# Reading an antibody interface with an Alishewanella polyketide cyclase/dehydrase

Target, a polyketide cyclase/dehydrase from Alishewanella: MPLVNYRVKVHASANKLWDMMLDKMRRPDKYVPGIVRVAILREHSANCIEREMETAQGKVIRELIVAEPLTLTVIFKSYQDEVYSGFVTNTIFEEDDGVYLDYTLNWTLKPGKSAAQPDSFWQETIKNAVLHAKQLAES

Starting antibody Fv: VH: EVQLVQSGAEVKKPGSSVKVSCKASGYNITKYYMHWVRQAPGQGLEWIGEILASVDYINYNQKFKDRATLTVDKSTSTAYMELSSLRSEDTAVYYCARSLPGFYDPEGFDIWGQGTLVTVSS VL: DIQMTQSPSSVSASVGDRVTITCKASQGINSLRAWYQQKPGKSPKLLIYAGDKLQSGVPSRFSDSGSGTDFTLTISSLQPEDFATYFCQQYFEKPYTFGGGTKVEIK

Predicted complex (target, then binder):
């Protein structure tokens, strides 16, 4: 049952970082290694989409994604996942000493399912994803 | 074509250090884990650690944590493994190998360097 | 650490034989496992990863079957180029670990 997060200071404006988070929701292939195909299945609004993406190994992931600009938060909610239910958030925090990016993964196993990877895998994955976004923002 | 080309064989005395290089070509070295694995003569494979240069992530096998140092020079697309305080049991072929980071479906080590023989003898 | 116990340590076989190599993990590793082939003086070559996925360019005579703790590499019809040492690996949990190897030799 992974509940993991990582938060890091980003030396970039909140506006730049937000534009990158919006770009990532539509173009995860630019930000997530191993994604080979992206399709927008439905566009409910500019800030609310259903997205399908495919890995190099043929795994298909479908997510309902909502970007909320007042809270600087993007929510990714998987649907049709056979193992997990839950969500991932990407949130920008503006603090007195700078801008921070937080990724939080909160998943629960579906009844009768076994974890695909250990919790430490998801912790590492989230940490590396945040740090990758930080490096892209600061370049 | 994707290649990992390692530095040549080395002969070292106990107590010294060795630094093995692994030059990546045909891909962006920062987008893959670089692993280091060793194989003592006639023995199996032992994982030393990994580095993901895009995010400065390094993880060591605890057995080597106090003696091994992994680095990447992004400008030359070259990974390095340094092993200090060498002992005779460190005599082995040292390999670099890459793997793709995967959010959902991590992969095995798909490309390996040719190996670097390090001999530690007095 | 997850121990990978590989058996047999060697097997003598003829071209055309079916060869099986087994690997046992000390705990469940799901599909986060791989098989490598190594010829003398050469680096390991990835054959199979993620349970049963065949690496590009690897012949279909190689396959993996089994569970997250007990699994088998099968060579359905041994070819002359298949005489080598084979290693299993887990990449479920760090440190990543390998089986002790199985040498496939000409009978």
């Amino acid at each position: 049952m992974p509940l993991v997060n990582y938060r890091v200071k980003v030396h970039a404006s909140a506006n730049k970082l937000w534009d990158m988070m919006l770009d990532k929701m539509r173009r995860p292939d630019k930000y997530v290694p191993g994604i080979v195909r992206v399709a927008i299945l439905r566009e409910h609004s500019a800030n609310c989409i259903e997205r399908e993406m495919e890995t190099a190994q043929g795994k298909v992931i479908r997510e309902l994604i909502v970007a909320e600009p007042l809270t600087l938060t993007v929510i990714f909610k998987s649907y049709q996942d056979e193992v997990y239910s839950g969500f991932v958030t990407n949130t920008i925090f503006e603090e007195d000493d700078g801008v921070y990016l937080d990724y939080t993964l909160n998943w629960t196993l579906k009844p009768g399912k076994s974890a695909a990877q250990p919790d430490s895998f998801w912790q590492e994955t989230i940490k590396n994803a945040v740090l990758h976004a930080k490096q892209l923002a600061e370049s | 074509e994707v290649q990992l080309v390692q530095s040549g064989a080395e002969v070292k005395k106990p107590g010294s250090s060795v630094k093995v290089s692994c030059k990546a070509s045909g891909y962006n070295i920062t987008k893959y884990y670089m692993h280091w694995v060793r194989q003592a003569p006639g023995q199996g494979l032992e994982w030393i650690g990994e580095i993901l240069a895009s995010v400065d992530y390094i993880n060591y096998n605890q057995k080597f944590k106090d003696r091994a140092t992994l680095t990447v020079d992004k400008s030359t697309s070259t990974a390095y493994m340094e092993l200090s305080s060498l002992r005779s049991e460190d005599t082995a072929v040292y390999y670099c190998a890459r793997s793709l980071p995967g959010f959902y479906d991590p992969e095995g080590f798909d490309i390996w360097g040719q190996g670097t023989l390090v001999t530690v003898s007095s | 650490d997850i121990q990978m116990t590989q058996s047999p340590s060697s097997v003598s076989a003829s071209v055309g034989d079916r060869v099986t190599i087994t690997c046992k993990a000390s705990q469940g590793i799901n599909s986060l496992r791989a098989w490598y082939q190594q010829k003398p003086g050469k680096s390991p070559k990835l054959l199979i990863y993620a349970g049963d996925k065949l690496q590009s360019g690897v012949p279909s005579r190689f396959s993996d079957s089994g569970s997250g703790t007990d699994f088998t590499l099968t060579i359905s019809s041994l070819q002359p180029e298949d005489f080598a040492t084979y290693f299993c690996q887990q990449y479920f949990e760090k440190p990543y670990t390998f089986g002790g190897g199985t040498k496939v030799e000409i009978k």

The site combines a helical face running from F121 to Q135, strand residues including K59, I61 and W107, and loops around P33, Q57 and Q117. Antibody residues are marked VH or VL, and target residues have no prefix. Numbering is sequential along each chain.

All structures here are computed, so every effect on binding is a prediction rather than a measurement.

## 1. What do VH P101I, F103Y and P106I do together?

In CDR-H3, VH P101 grazes P33, VH F103 rests against W122 and T125, and VH P106 meets F121. Predicted affinity falls sharply from the start, and the antibody cannot be placed reliably. Prolines restrict the backbone, so losing them may unsettle the loop, although no substitution is isolated here.

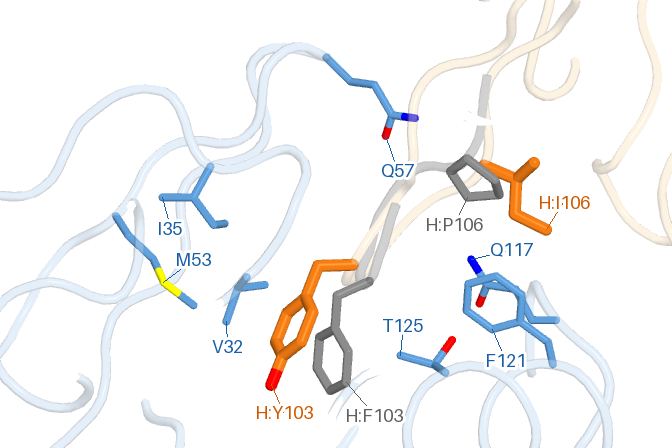
VH F103Y and P106I near V32, F121 and T125, with old side chains gray, new ones orange and target residues blue. Only one of the repeated predictions is pictured each time, with dashes for its possible hydrogen bonds; the description keeps to bonds found in a majority of the models.

## 2. How do VH G102Y, VH F103L and VL N30G fare?

VH G102 brushes F121, VH F103 contacts W122 and T125, and VL N30 in CDR-L1 hydrogen-bonds to the backbone of A115 and A116. This candidate comes out far behind the start in the prediction. With no dependable pose, contacts cannot show which change matters.

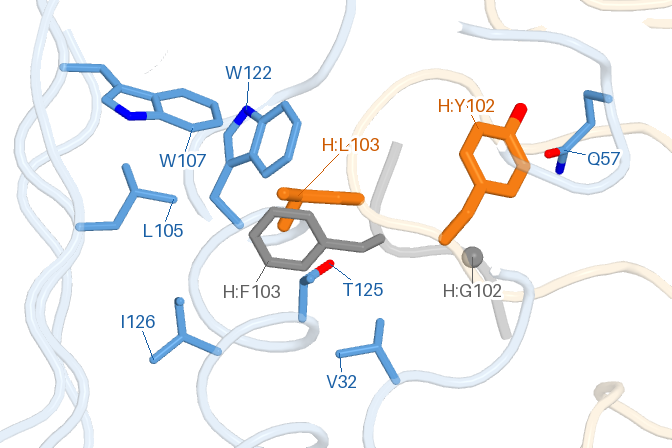
VH F103L and G102Y near V32, W107, W122 and T125.

## 3. What does VH G102Y do alone?

Only the glycine beside F121 changes. The substitution is predicted to be severely damaging, and placement is again uncertain. It could therefore account for the previous result. The loop may need glycine's small size or its unusual backbone angles.

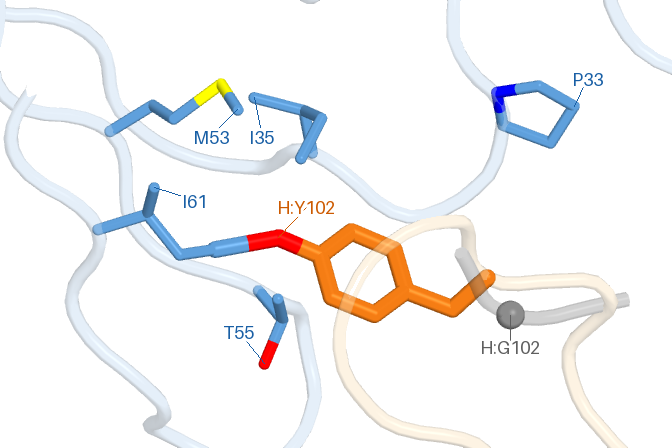
VH G102Y near P33, I35, M53, T55 and I61.

## 4. What follows from VH G102I, VH Y104E and VL F92Y?

VH G102 lies by F121. VH Y104 nestles against K59, I61, W107 and W122 and makes a backbone hydrogen bond with Q117, while VL F92 in CDR-L3 covers Q117 and P118.

This is a much poorer predicted binder, with no trustworthy pose, so the start remains the best design so far. Crowding the glycine position and putting a charge into a largely hydrophobic patch are both plausible causes.

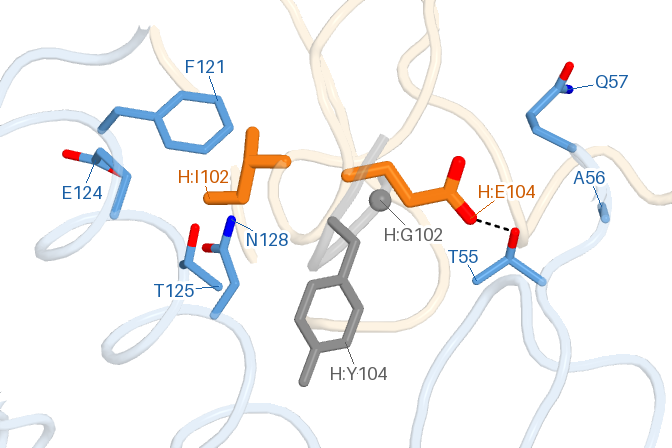
VH Y104E and G102I near Q57, F121, E124 and T125.

## 5. How do VH S54L and VL F92Y compare with the start?

VH S54 in CDR-H2 makes a backbone hydrogen bond with Q135, and VL F92 touches Q117 and P118. Predicted affinity rises, and both substitutions are carried forward.

VH L54 trades that bond for packing against H132, while VL Y92 stays on P118. VL N30 also settles against A116, and VH Y57 loses its packing with N128. Leucine's larger nonpolar surface may help, but the credit cannot be divided.

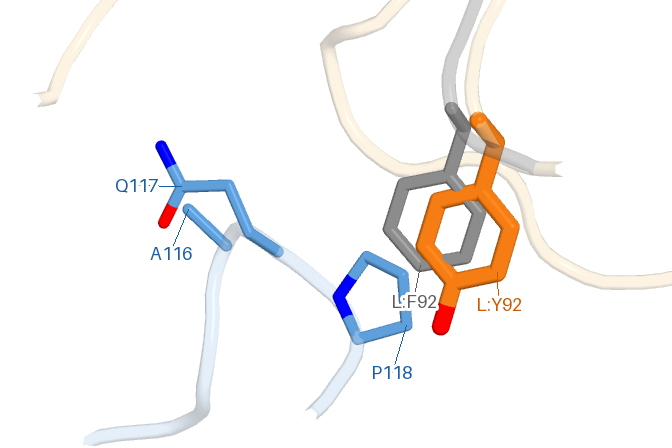
VL F92Y beside A116, Q117 and P118.

## 6. What happens with VH F103L and P106D?

In the best design so far, VH F103 touches V32 and T125, and VH P106 lies against F121. The modelled interface deteriorates badly, leaving no convincing pose. Aspartate may be a poor replacement for a rigid, nonpolar ring beside F121, though it is not tested alone.

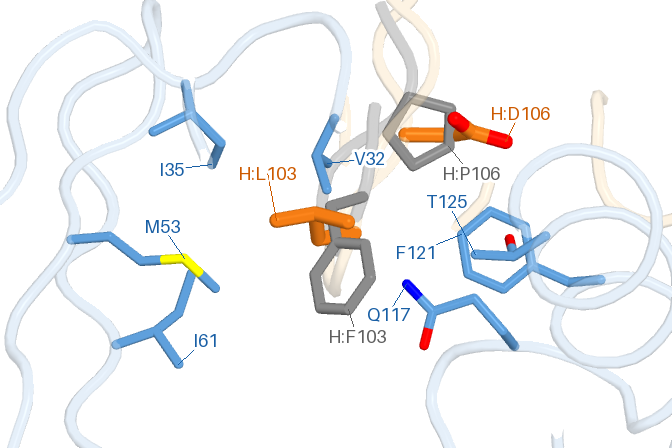
VH F103L and P106D near V32, Q117, F121 and T125.

## 7. What is the effect of VH L54R and E107R?

VH L54 contacts H132, while VH E107 in CDR-H3 both touches and hydrogen-bonds to Q57. Predicted affinity falls steeply. The pose is too uncertain to explain why, but long, positive side chains may fit poorly at either position.

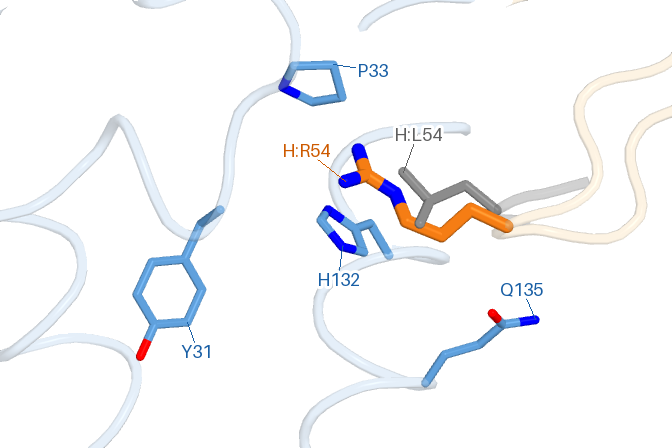
VH L54R, laid onto the earlier design's pose, near Y31, P33, H132 and Q135.

## 8. How does the interface respond to VH V55F?

VH V55 in CDR-H2 sits against the helix at N128, L131 and H132. The substitution is predicted to be highly damaging.

The antibody shifts, and VH F55 meets Y31, V32, P33 and H132. Contacts form elsewhere, but VH Y33 loses its hydrogen bond to E124, VH Y57 its packing there, and VH L54 its contact with H132. The ring seems too large for valine's place.

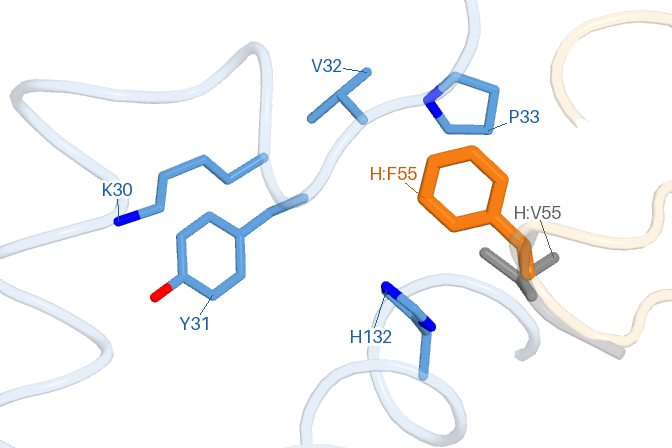
VH V55F near Y31, V32, P33 and H132, with the old binder laid onto the new pose.

## 9. Where does VH Y57T lead?

VH Y57, also in CDR-H2, leans on E124. The modelled interface improves greatly, making this the best design so far.

VH T57 hydrogen-bonds to N128, and nearby VH N59 gains a hydrogen bond to E124. A short hydroxyl-bearing side chain probably suits this polar part of the helix and gives its neighbour room.

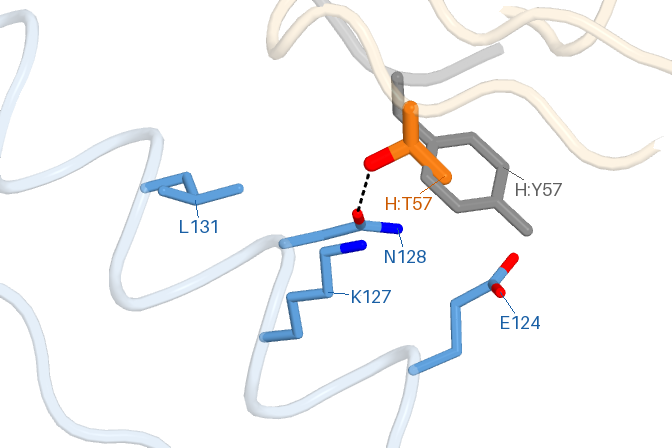
VH Y57T beside E124, K127, N128 and L131.

## 10. What does VH N59R change?

VH N59 supplies that new hydrogen bond to E124. The candidate is a poorer predicted binder and is set aside. Although arginine could in principle pair with glutamate, VH R59 ends up near the positive K127. Repulsion and the lost bond likely outweigh a hydrogen bond gained between VH D105 and T55.

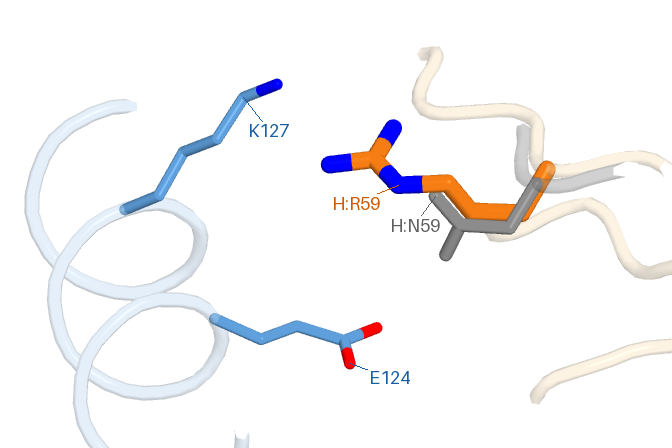
VH N59R beside E124 and K127.

## 11. How does VL S31V fare?

VL S31 in CDR-L1 only skims A116. Predicted affinity is essentially unchanged, and serine stays. VL V31 makes no lasting target contact, and VL N30 loses its hydrogen bond to the A116 backbone. This edge position appears to contribute little.

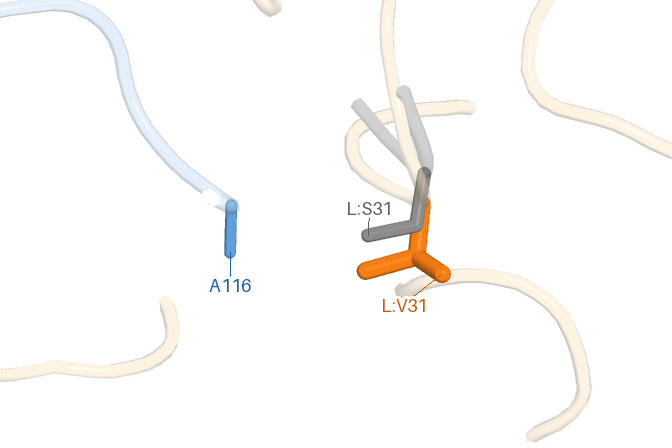
VL S31V beside A116.

## 12. What comes of VH F103E?

VH F103 now lies against V32, M53 and I61. The substitution is predicted to be tolerated, with no clear gain, and is not kept. VH E103 retains only V32. The contacts do not explain why the cost is so small, but the aromatic ring appears dispensable.

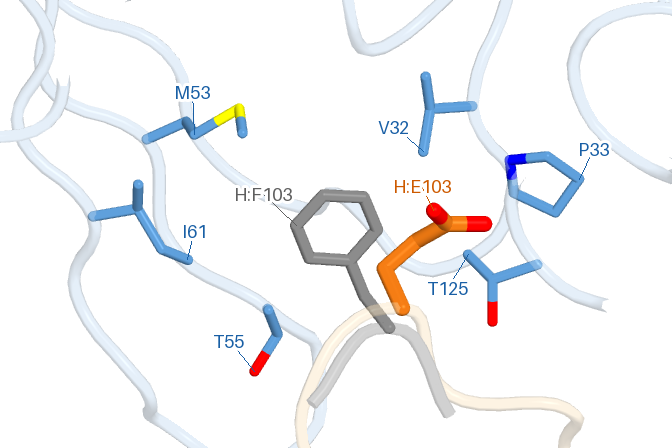
VH F103E near V32, M53, I61 and T125.

## 13. What do VH E107T, VL L32N and VL K94R do together?

VH E107 touches and hydrogen-bonds to Q57, VL L32 in CDR-L1 rests on Q117, and VL K94 in CDR-L3 forms a salt bridge with E124. The candidate comes out ahead in the prediction, and all three substitutions are kept.

VH T107 still touches Q57, VL N32 hydrogen-bonds to Q117, and VL R94 preserves the salt bridge. In CDR-H3, VH L100 reaches G34, VH P106 meets Q117, and VH D105 gains a backbone hydrogen bond with Q57. VH F103 leaves I61, and VH Y104 loses its backbone bond with Q117. Pairing amides at Q117 may help, as may the loop's adjustment, but the effects are not separated.

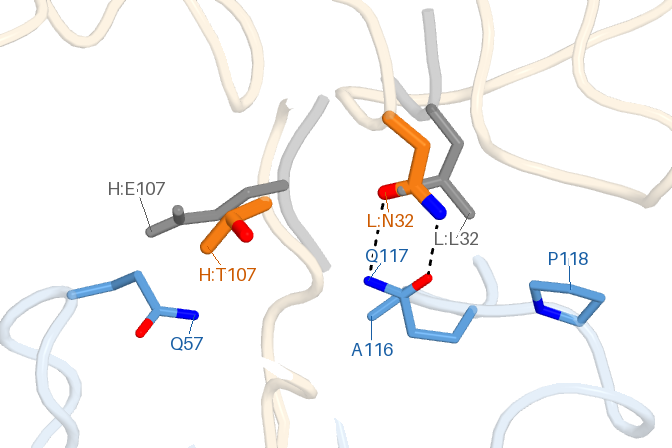
VL L32N and VH E107T near Q57, A116, Q117 and P118.

## 14. What results from VH V55S, T57R and P106Q?

VH V55 contacts N128, L131 and H132, VH T57 hydrogen-bonds to N128, and VH P106 touches Q117 and F121. This is a far poorer predicted binder than the best design so far.

VH S55 hydrogen-bonds to N128, VH R57 forms a salt bridge with E124, and VH Q106 bonds to Q117 while staying against F121. These polar contacts probably cannot repay the loss of valine's packing, proline's rigidity and the bond from VH Y33 to N128.

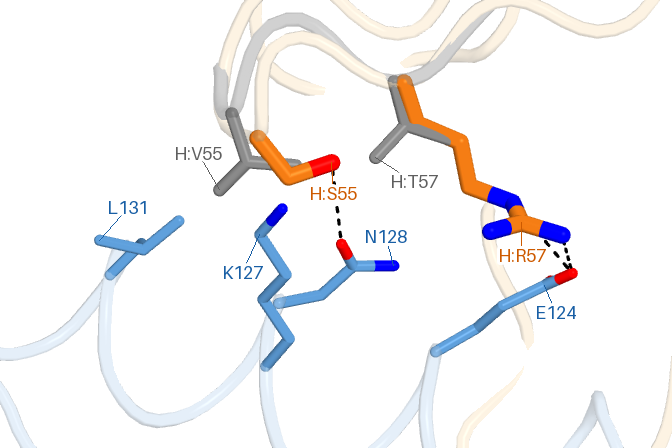
VH V55S and T57R near E124, K127, N128 and L131, with the old binder laid onto the new pose.

## 15. How do VH F103L and Y104F fare?

VH F103 touches V32 and T125, and VH Y104 lies against K59, I61, W107 and W122. The candidate comes out about level in the prediction and is not adopted.

VH L103 contacts V32 and I35, VH F104 keeps all its partners except W107, and VH L100 leaves G34. The tyrosine hydroxyl thus seems unnecessary. Tolerance of leucine here also points to VH P106D as the likelier problem in candidate 6.

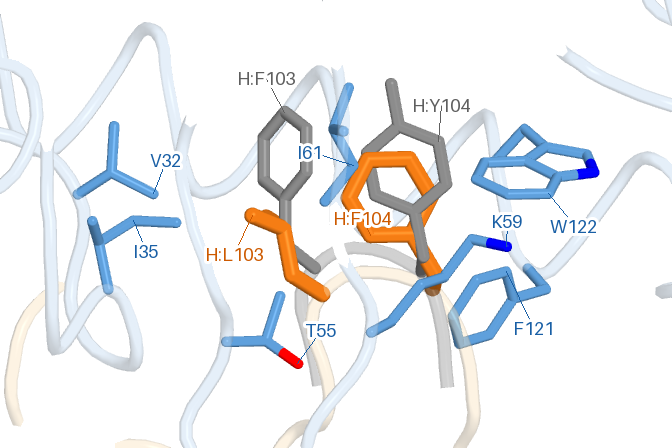
VH Y104F and F103L near V32, I35, K59, I61 and W122.

## The resulting design and what the target favors

Candidate 13 is the best overall and a far better predicted binder than the start. It carries VH S54L, Y57T and E107T, with VL L32N, F92Y and K94R.

Its sequence: VH: EVQLVQSGAEVKKPGSSVKVSCKASGYNITKYYMHWVRQAPGQGLEWIGEILALVDTINYNQKFKDRATLTVDKSTSTAYMELSSLRSEDTAVYYCARSLPGFYDPTGFDIWGQGTLVTVSS VL: DIQMTQSPSSVSASVGDRVTITCKASQGINSNRAWYQQKPGKSPKLLIYAGDKLQSGVPSRFSDSGSGTDFTLTISSLQPEDFATYFCQQYYERPYTFGGGTKVEIK

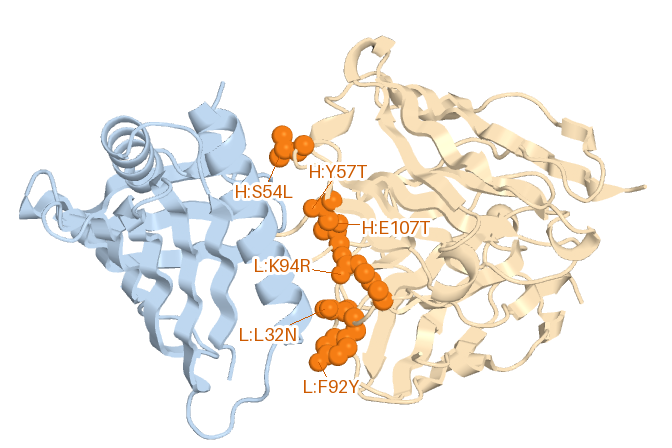
The whole final complex, with the target pale blue, the binder pale orange and side chains that differ from the start as orange spheres.

Along the helix, the predictions favor moderately sized nonpolar side chains near L131 and H132, as in VH L54 and V55. Near E124 and N128 they favor hydrogen bonding from VH Y33 and the short VH T57 and N59, with a positive residue at VL 94. VH Y57T is the clearest individual gain.

In CDR-H3, they favor keeping VH G102 and, on evidence from combined substitutions, VH P106 against F121 and an aromatic ring at VH 104 against I61 and W122. VH 103 is more permissive. The loop from A115 to P118 is met by amides at VL 30 and 32 and an aromatic ring at VL 92.

The predictions argue against bulk at VH 102, a large ring at VH 55 and positive charge near K127. Arginines at VH 54 and 107 together are also disfavored, as is the combination that trades nonpolar packing on the helix for extra polar contacts.